# Mutating a nanobody against a Marinitoga DUF2283 protein

The starting design was a 123-residue nanobody directed at a DUF2283 domain-containing protein from Marinitoga. Structures and the effects of mutations were all computed, not measured.

Target, possibly a single domain: MKNKYGYSPKGDVVYIKLKDSKSKYGDMIDDNIVLFFDDDTDEIVGIEILSFKKTLEKGNLERKLKNYNLNIFDDLKKIYSSTNIS

Starting nanobody: QVQLQESGGGLVQAGSSLRLACAATGSVSSIISMGWYRQAPGKQRGMVAIISSGGSIDYADSVKGRFTISRDNAKNTVYLQMNSLKPEDTATYYCHATNLEARGGSVYRVKYWGQGTQVTVSS

Computed backbone of the complex, before any changes:
């Protein structure tokens, strides 16, 4: 996928960068999901998923992302596959 | 677009309870949070309680243990149960919602406010 991302194995946390931003703020919209927005424009610039593998495996993440018009579920599945090779 | 309609304010004595309601209509499936802010004369508007679409809740320290926010997803309505009211709770209470809206190939967080409902707590 075209979005850049980071994965922290110690915390099982994924961050996906959707857009460059010089200053951003976070909004925890779920126990495991934080959305980041540009401070000046309120444009979405990133998403952080906590307990990533566990949250993805529970099977309700796709519906949540579709409701918010966030088309990143395929990116998350690719990240999941790449982190299981270790 | 989201429209917010508030109800439930009033004049009560200290120690009483009130329940505020805020019904959301319009593009409600993309709302990521709803909640309540309040503003007393001469003060800045401050957060009271926010509930996220995933169910996470945040309260101002001054209302913890006395106020309870809840949501009825079927009616797209949030409630604020206000118990043990104090004169310091006197304020205009505003419903607030944030929505994700697509504009020109990007997605934005857009804020919506209700008209406000007055809560007055006499000693």
């Amino acid at each position: 996928m075209k979005n850049k991302y980071g994965y922290s194995p110690k915390g099982d946390v994924v961050y996906i960068k959707l857009k460059d931003s010089k200053s951003k703020y976070g909004d925890m919209i779920d126990d495991n999901i934080v959305l980041f927005f540009d401070d000046d424009t309120d444009e979405i610039v990133g998403i952080e998923i906590l307990s990533f593998k566990k949250t993805l495996e529970k099977g309700n993440l796709e519906r949540k992302l579709k409701n918010y018009n966030l088309n990143i579920f395929d990116d998350l599945k690719k990240i999941y596959s790449s982190t299981n090779i270790s | 677009q989201v429209q917010l309609q508030e109800s439930g304010g009033g004049l009560v004595q200290a120690g009483s309870s009130l329940r505020l309601a805020c019904a959301a209509t319009g593009s409600v499936s993309s709302i990521i949070s709803m909640g309540w802010y309040r503003q007393a004369p001469g003060k800045q508007r401050g957060m009271v309680a926010i509930i996220s679409s995933g169910g996470s809740i945040d309260y101002a320290d001054s209302v913890k243990g006395r106020f309870t926010i809840s949501r009825d997803n079927a009616k797209n309505t949030v409630y604020l149960q206000m118990n043990s009211l104090k004169p310091e709770d006197t304020a205009t209470y505003y419903c607030h919602a944030t929505n994700l809206e697509a504009r020109g190939g990007s997605v934005y967080r857009v804020k919506y406010w209700g008209q406000g409902t007055q809560v007055t707590v006499s000693s």

Numbering runs sequentially along each chain, without an antibody scheme.

In CDR1, S30 hydrogen-bonded to the target's N67 backbone, and I32 rested against its I29, F37 and Y68. CDR2 met the target's I29 and Y68. In CDR3, L100 covered the target's F37 and Y68, while residues 106–109 ran along its D42–I44 loop, with R109 reaching across to Y25, D27 and F37. Each step mutated the working design, the best one up to that point.

## Step 1: I32M+Y108N

I32 lay against the target's I29, F37 and Y68, and Y108 against its E43. At a first pass, the pair was predicted to hurt binding. The variant could not be placed reliably, and either mutation might have been responsible.

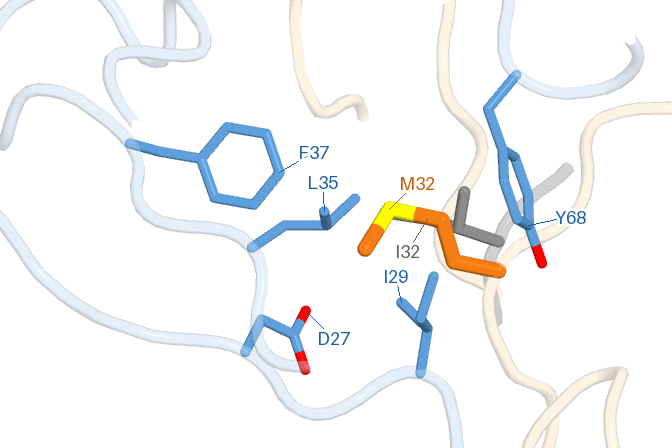
I32M near the target's I29, F37 and Y68, with the old side chain gray, the new one orange and target residues blue. Throughout, dashed lines are the polar contacts of just the one model drawn; some don't hold up in repeat predictions, and the text doesn't count them.

## Step 2: S53N+L100T

S53 hydrogen-bonded to the target's Y68, and L100 touched its F37 and Y68. The computed call was that binding went up, and this became the working design.

N53 kept the Y68 bond and added one to the target's I29 backbone. T100 hydrogen-bonded to the target's Y68 backbone and, through its own backbone, to N69. The binder's A102 and V107 also reached the target's N69 and L70, respectively. Polar groups probably suited these exposed backbone edges, though the step did not separate the mutations.

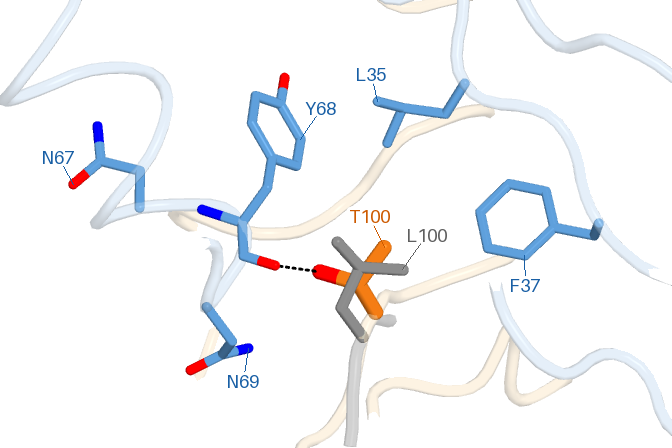
L100T near the target's F37, Y68 and N69.

## Step 3: E101N+V107P

E101 only grazed the target's N69, whereas V107 paired backbones with its I44 and touched I44, N69 and L70. With these mutations, predicted binding fell far below the working design's. No dependable pose emerged. Proline lacks a backbone NH and may have broken the pairing, although E101N could have contributed.

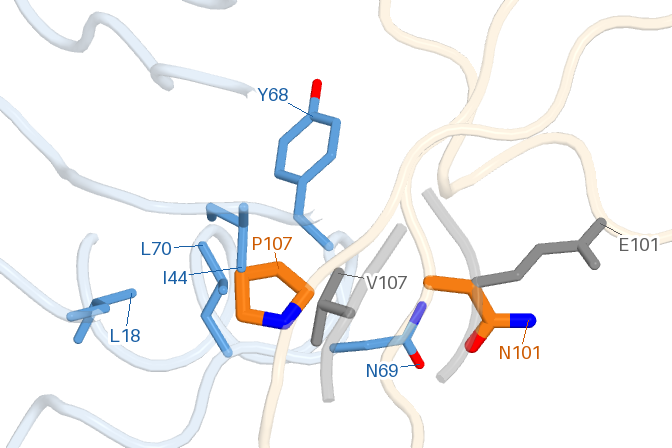
V107P+E101N laid onto the earlier pose, near the target's I44, N69 and L70.

## Step 4: S106Y+Y108R

Both original residues touched the target's E43, with S106 hydrogen-bonding to it. The variant was predicted to bind much worse. Its placement was uncertain, but a positive charge near this acidic loop was evidently not enough to support the pair.

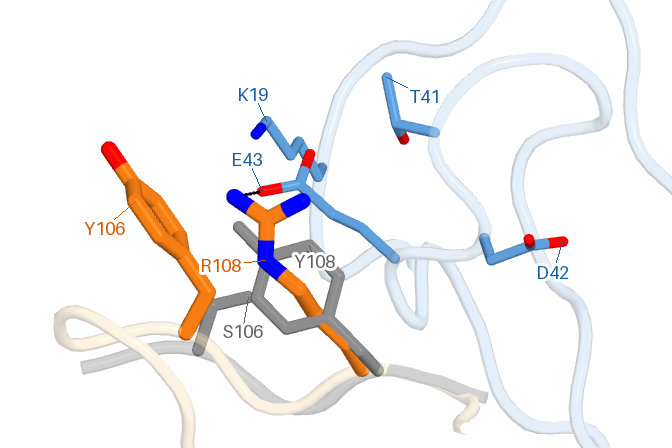
S106Y+Y108R near the target's D42 and E43.

## Step 5: T98A

T98, in CDR3, had no lasting contact with the target. The modelled interaction gained strength, and T98A was carried forward. A98 made no steady contact either, and the binder's R109 lost side-chain interactions with the target's D42. The contacts did not explain the gain; an effect on loop shape was one possibility.

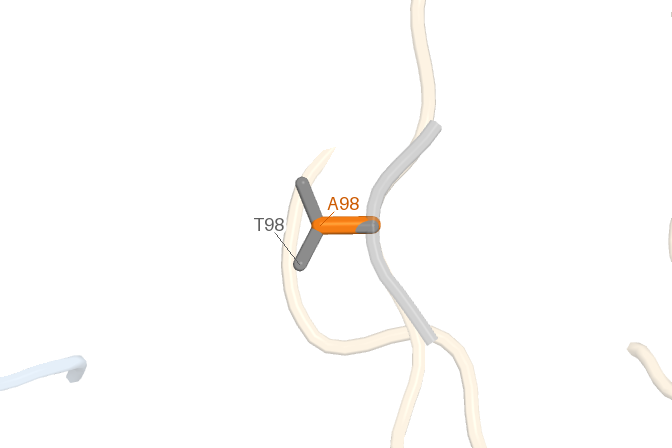
T98A, with no target residue close enough to be drawn.

## Step 6: Y108L

Y108 leaned on the target's E43. In the prediction, this variant performed worse than the working design. Leucine still touched E43, but the binder's S106 no longer nestled against it, suggesting that the tyrosine helped seat its neighbours.

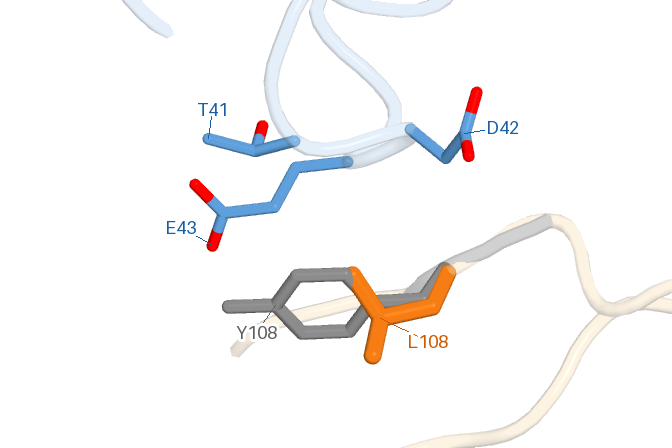
Y108L near the target's T41, D42 and E43.

## Step 7: V28T+G54I

V28 in CDR1 made no steady contact, and G54 in CDR2 only skimmed the target's M28–D31. The pair appeared to help predicted binding and joined the working design. T28 stayed out of contact, while I54 settled against the target's M28 and D30. Covering surface that glycine left bare was a plausible reason, although neither mutation was tested alone.

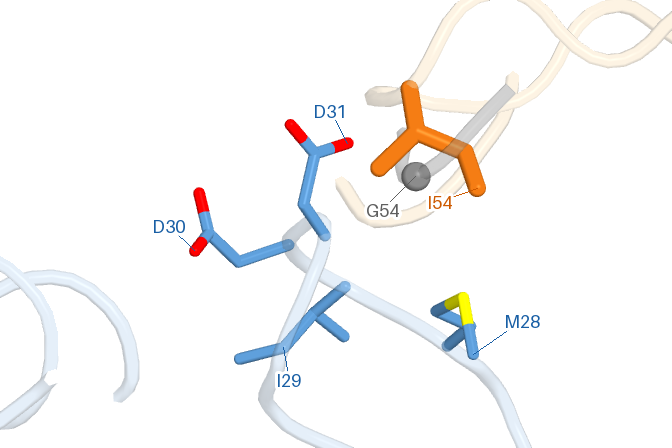
G54I near the target's M28, I29 and D30.

## Step 8: T100S+S106L

T100 touched the target's F37 and Y68 and hydrogen-bonded to Y68 and N69; S106 bonded to its E43. Here the predicted call was binding sharply down. No trustworthy pose resulted. Losing threonine's methyl group, serine's hydroxyl, or both could have been the cause.

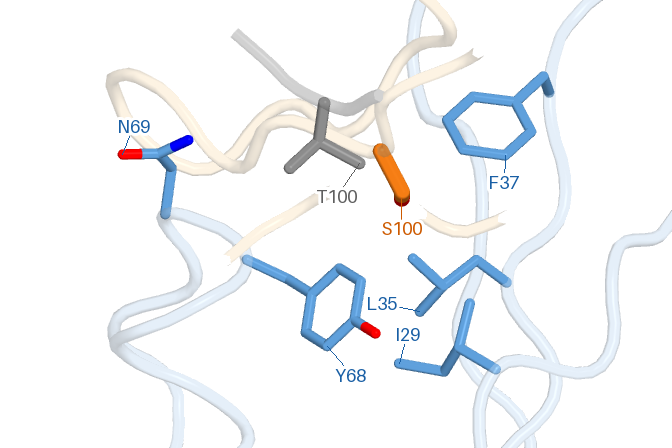
T100S laid onto the earlier pose, near the target's F37, Y68 and N69.

## Step 9: Y108S

Serine replaced the tyrosine lying against the target's E43. Computed binding dropped steeply relative to the working design. The complex had no well-defined arrangement, suggesting that a hydroxyl without the ring was insufficient.

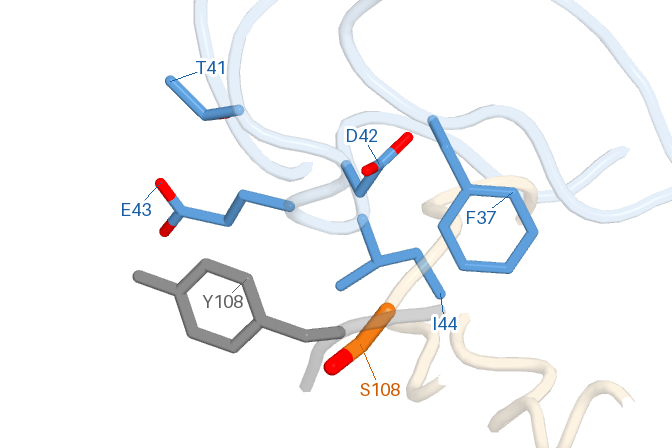
Y108S laid onto the earlier pose, near the target's D42, E43 and I44.

## Step 10: N53S+Y108F

N53 hydrogen-bonded to the target's Y68, and Y108 touched its E43. This variant was expected to bind worse. F108 kept the E43 contact and the binder's I54 gained one with the target's I29, but S53 lost the Y68 bond. That loss or the missing tyrosine hydroxyl may have mattered.

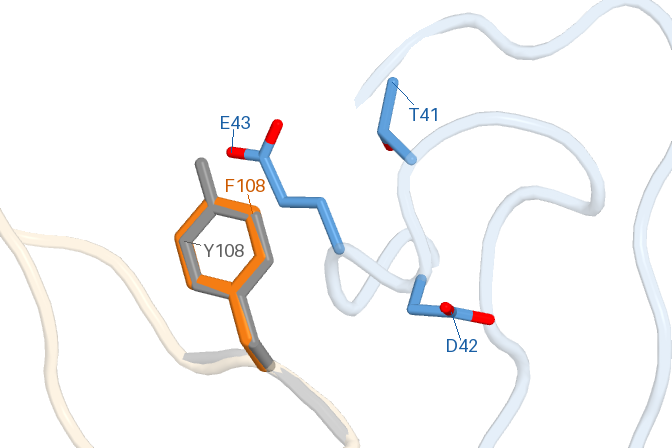
Y108F near the target's D42 and E43.

## Step 11: T100L+Y108F

T100 sat among the target's F37, Y68 and N69, with Y108 on its E43. The predicted interaction lost strength against the working design.

F108 again touched E43. L100 contacted the target's L35, F37 and Y68 but made none of threonine's hydrogen bonds. In CDR1, I31 lost its backbone bond to the target's Y68, and I32 drew away from D27 and F37. Leucine may have crowded that loop.

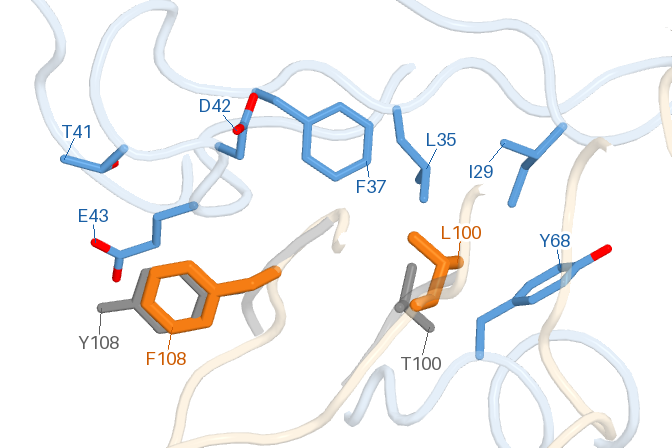
T100L+Y108F near the target's L35, F37, E43 and Y68.

## Step 12: T100L+G105V

T100 was hydrogen-bonded to the target's Y68 and N69, while G105 had no steady partner. The modelled variant performed far worse than the working design. L100 retained a backbone bond to N69, but the same CDR1 contacts disappeared. V105 found no steady contact and may have strained a turn that favoured glycine.

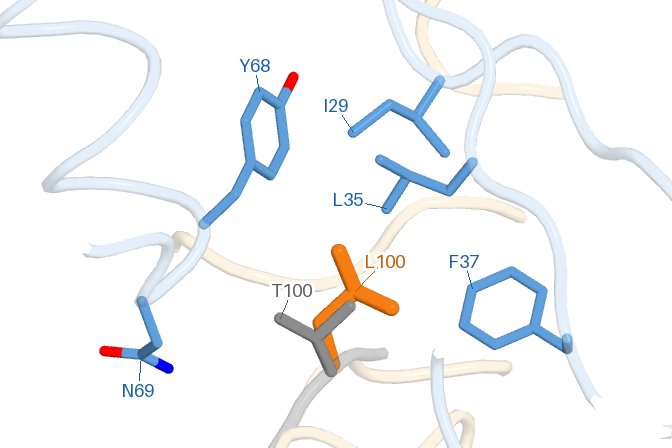
T100L near the target's L35, F37 and Y68.

## Step 13: N53Y+Y108K

N53 bonded to the target's Y68, and Y108 rested on its E43. The pair was predicted to hurt binding badly. Y53 merely brushed the target's I29 and Y68. K108 touched its D42 and E43 without forming a salt bridge, and the binder's I31 and S106 lost their bonds to Y68 and E43, respectively. Both sites seemed to fit less well.

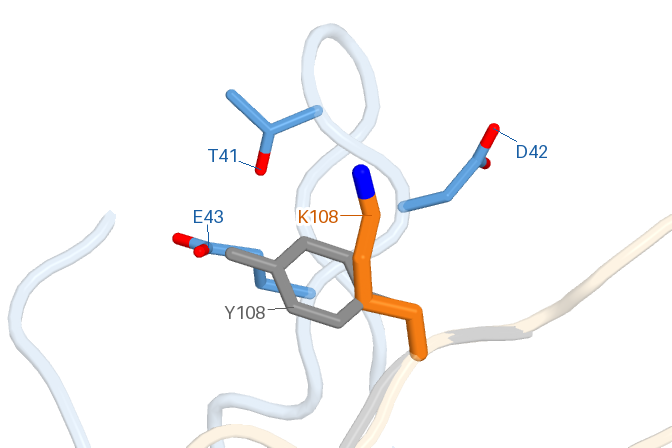
Y108K near the target's D42 and E43.

## Step 14: S30Y+V107A

S30 touched the target's Y68, and V107 lay against its I44, N69 and L70. The computed call was a large fall in binding. With no reliable pose, crowding by Y30 and lost hydrophobic contact at A107 both remained possible.

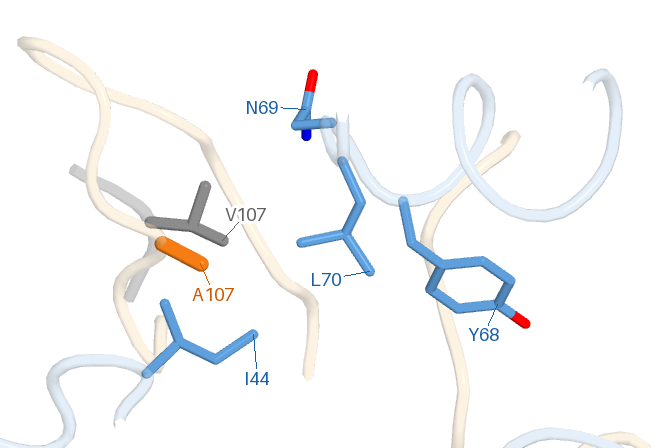
V107A laid onto the earlier pose, near the target's I44, N69 and L70.

## Step 15: Y108E

Glutamate took the place of the ring beside the target's E43. Predicted binding was far down on the working design. The nanobody had no settled placement; repulsion from the target's D42 and E43 may have compounded the loss of the ring.

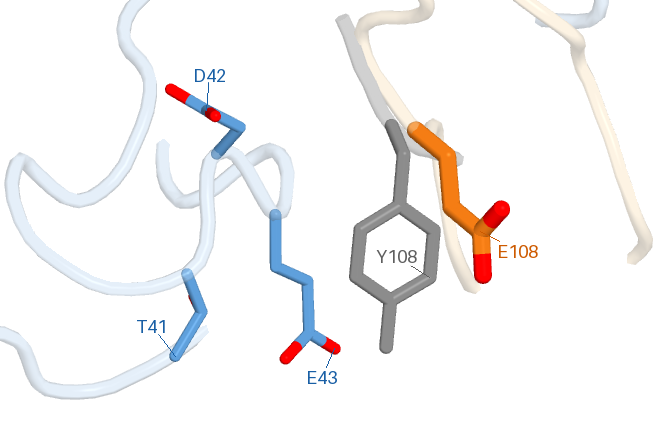
Y108E laid onto the earlier pose, near the target's D42 and E43.

## Step 16: Y108D

Aspartate was tried at the same contact with the target's E43. The variant was predicted to bind much worse. Its pose was likewise unresolved, consistent with a short acid suiting an acidic loop poorly.

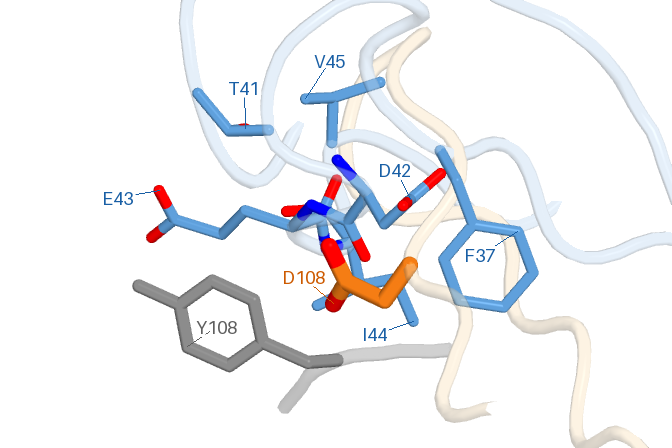
Y108D laid onto the earlier pose, near the target's D42, E43 and I44.

## Step 17: T100L

This time T100, with its bonds to the target's Y68 and N69, was changed alone. The computed interaction weakened. L100 touched the target's L35, F37 and Y68, but the hydrogen bonds vanished, as did the CDR1 contacts lost in step 11. This isolated a preference for threonine, probably for its compact shape and hydrogen bonding.

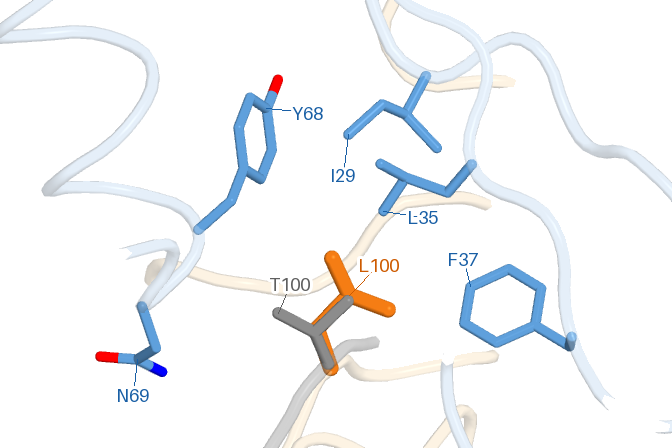
T100L near the target's L35, F37, Y68 and N69.

## Step 18: Y108N+R109K

Y108 touched the target's E43. R109 lay against its Y25, D27 and F37, salt-bridged to D27 and paired backbones with D42. The variant's predicted performance was far below the working design's.

The pose shifted, leaving N108 without steady contact. K109 kept Y25 and the salt bridge but lost F37 and the backbone pairing. Preserving the charge apparently could not hold this pair in place.

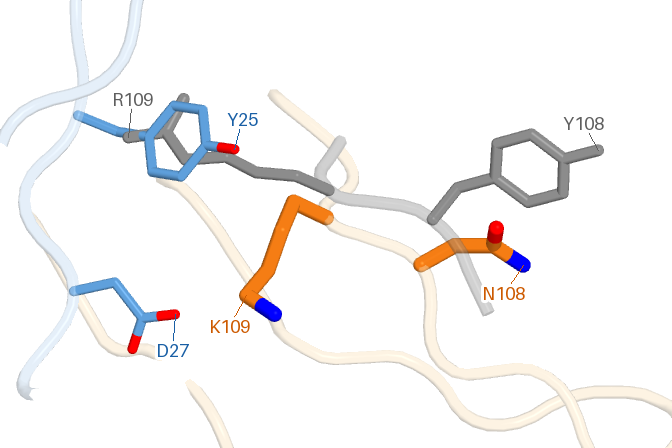
R109K+Y108N near the target's Y25 and D27, with the old binder laid onto the new pose.

## Step 19: T100W

T100 fitted between the target's F37, Y68 and N69. Tryptophan was predicted to hurt binding severely. No credible pose was found, probably because the ring was too large for the space.

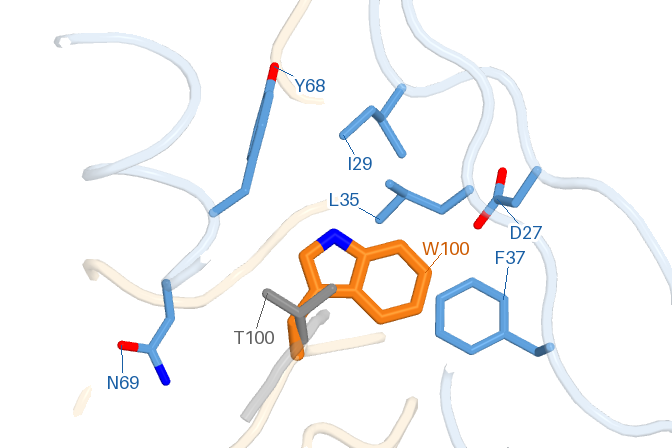
T100W near the target's F37, Y68 and N69.

## The final design

The best design came from step 7 and carried V28T+S53N+G54I+T98A+L100T. It had a confidently modelled interface and was predicted to bind far better than the start.

Final nanobody: QVQLQESGGGLVQAGSSLRLACAATGSTSSIISMGWYRQAPGKQRGMVAIISNIGSIDYADSVKGRFTISRDNAKNTVYLQMNSLKPEDTATYYCHAANTEARGGSVYRVKYWGQGTQVTVSS

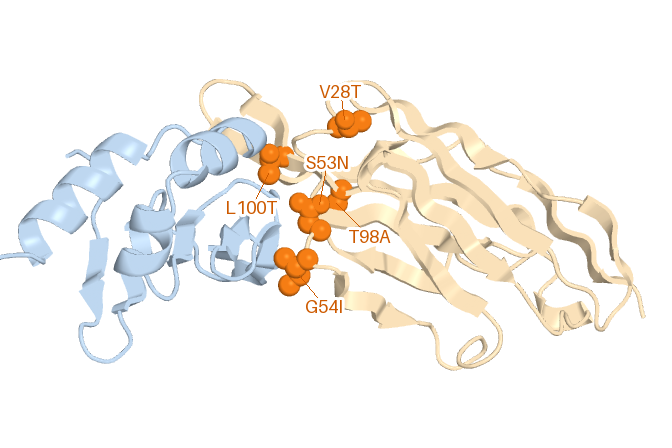
The final complex, with the target pale blue, the binder pale orange and the changed side chains as orange spheres.

## What this target wants

The predictions favoured threonine at binder position 100, where it both touched the target's F37 and Y68 and hydrogen-bonded to Y68 and N69. Larger hydrophobic residues fared worse. Nearby, the binder's I32 covered the target's I29 and F37.

Along the target's acidic loop, the predictions favoured tyrosine at binder position 108; aliphatic, small polar and acidic replacements each lost ground alone. Around it, S106 supplied a hydroxyl for the target's E43, V107 offered hydrophobic contact and backbone pairing with I44, and R109 spanned Y25, D27 and F37. These three were changed only in pairs with other positions, so their individual importance was less certain.

With the same caveat, CDR2 was best served by a hydrogen-bonding asparagine at 53 and isoleucine at 54. Alanine at 98 helped without steady contact. Overall, the predictions argued against bulk at 100, charge at 108 and disturbing the backbone pairing of CDR3.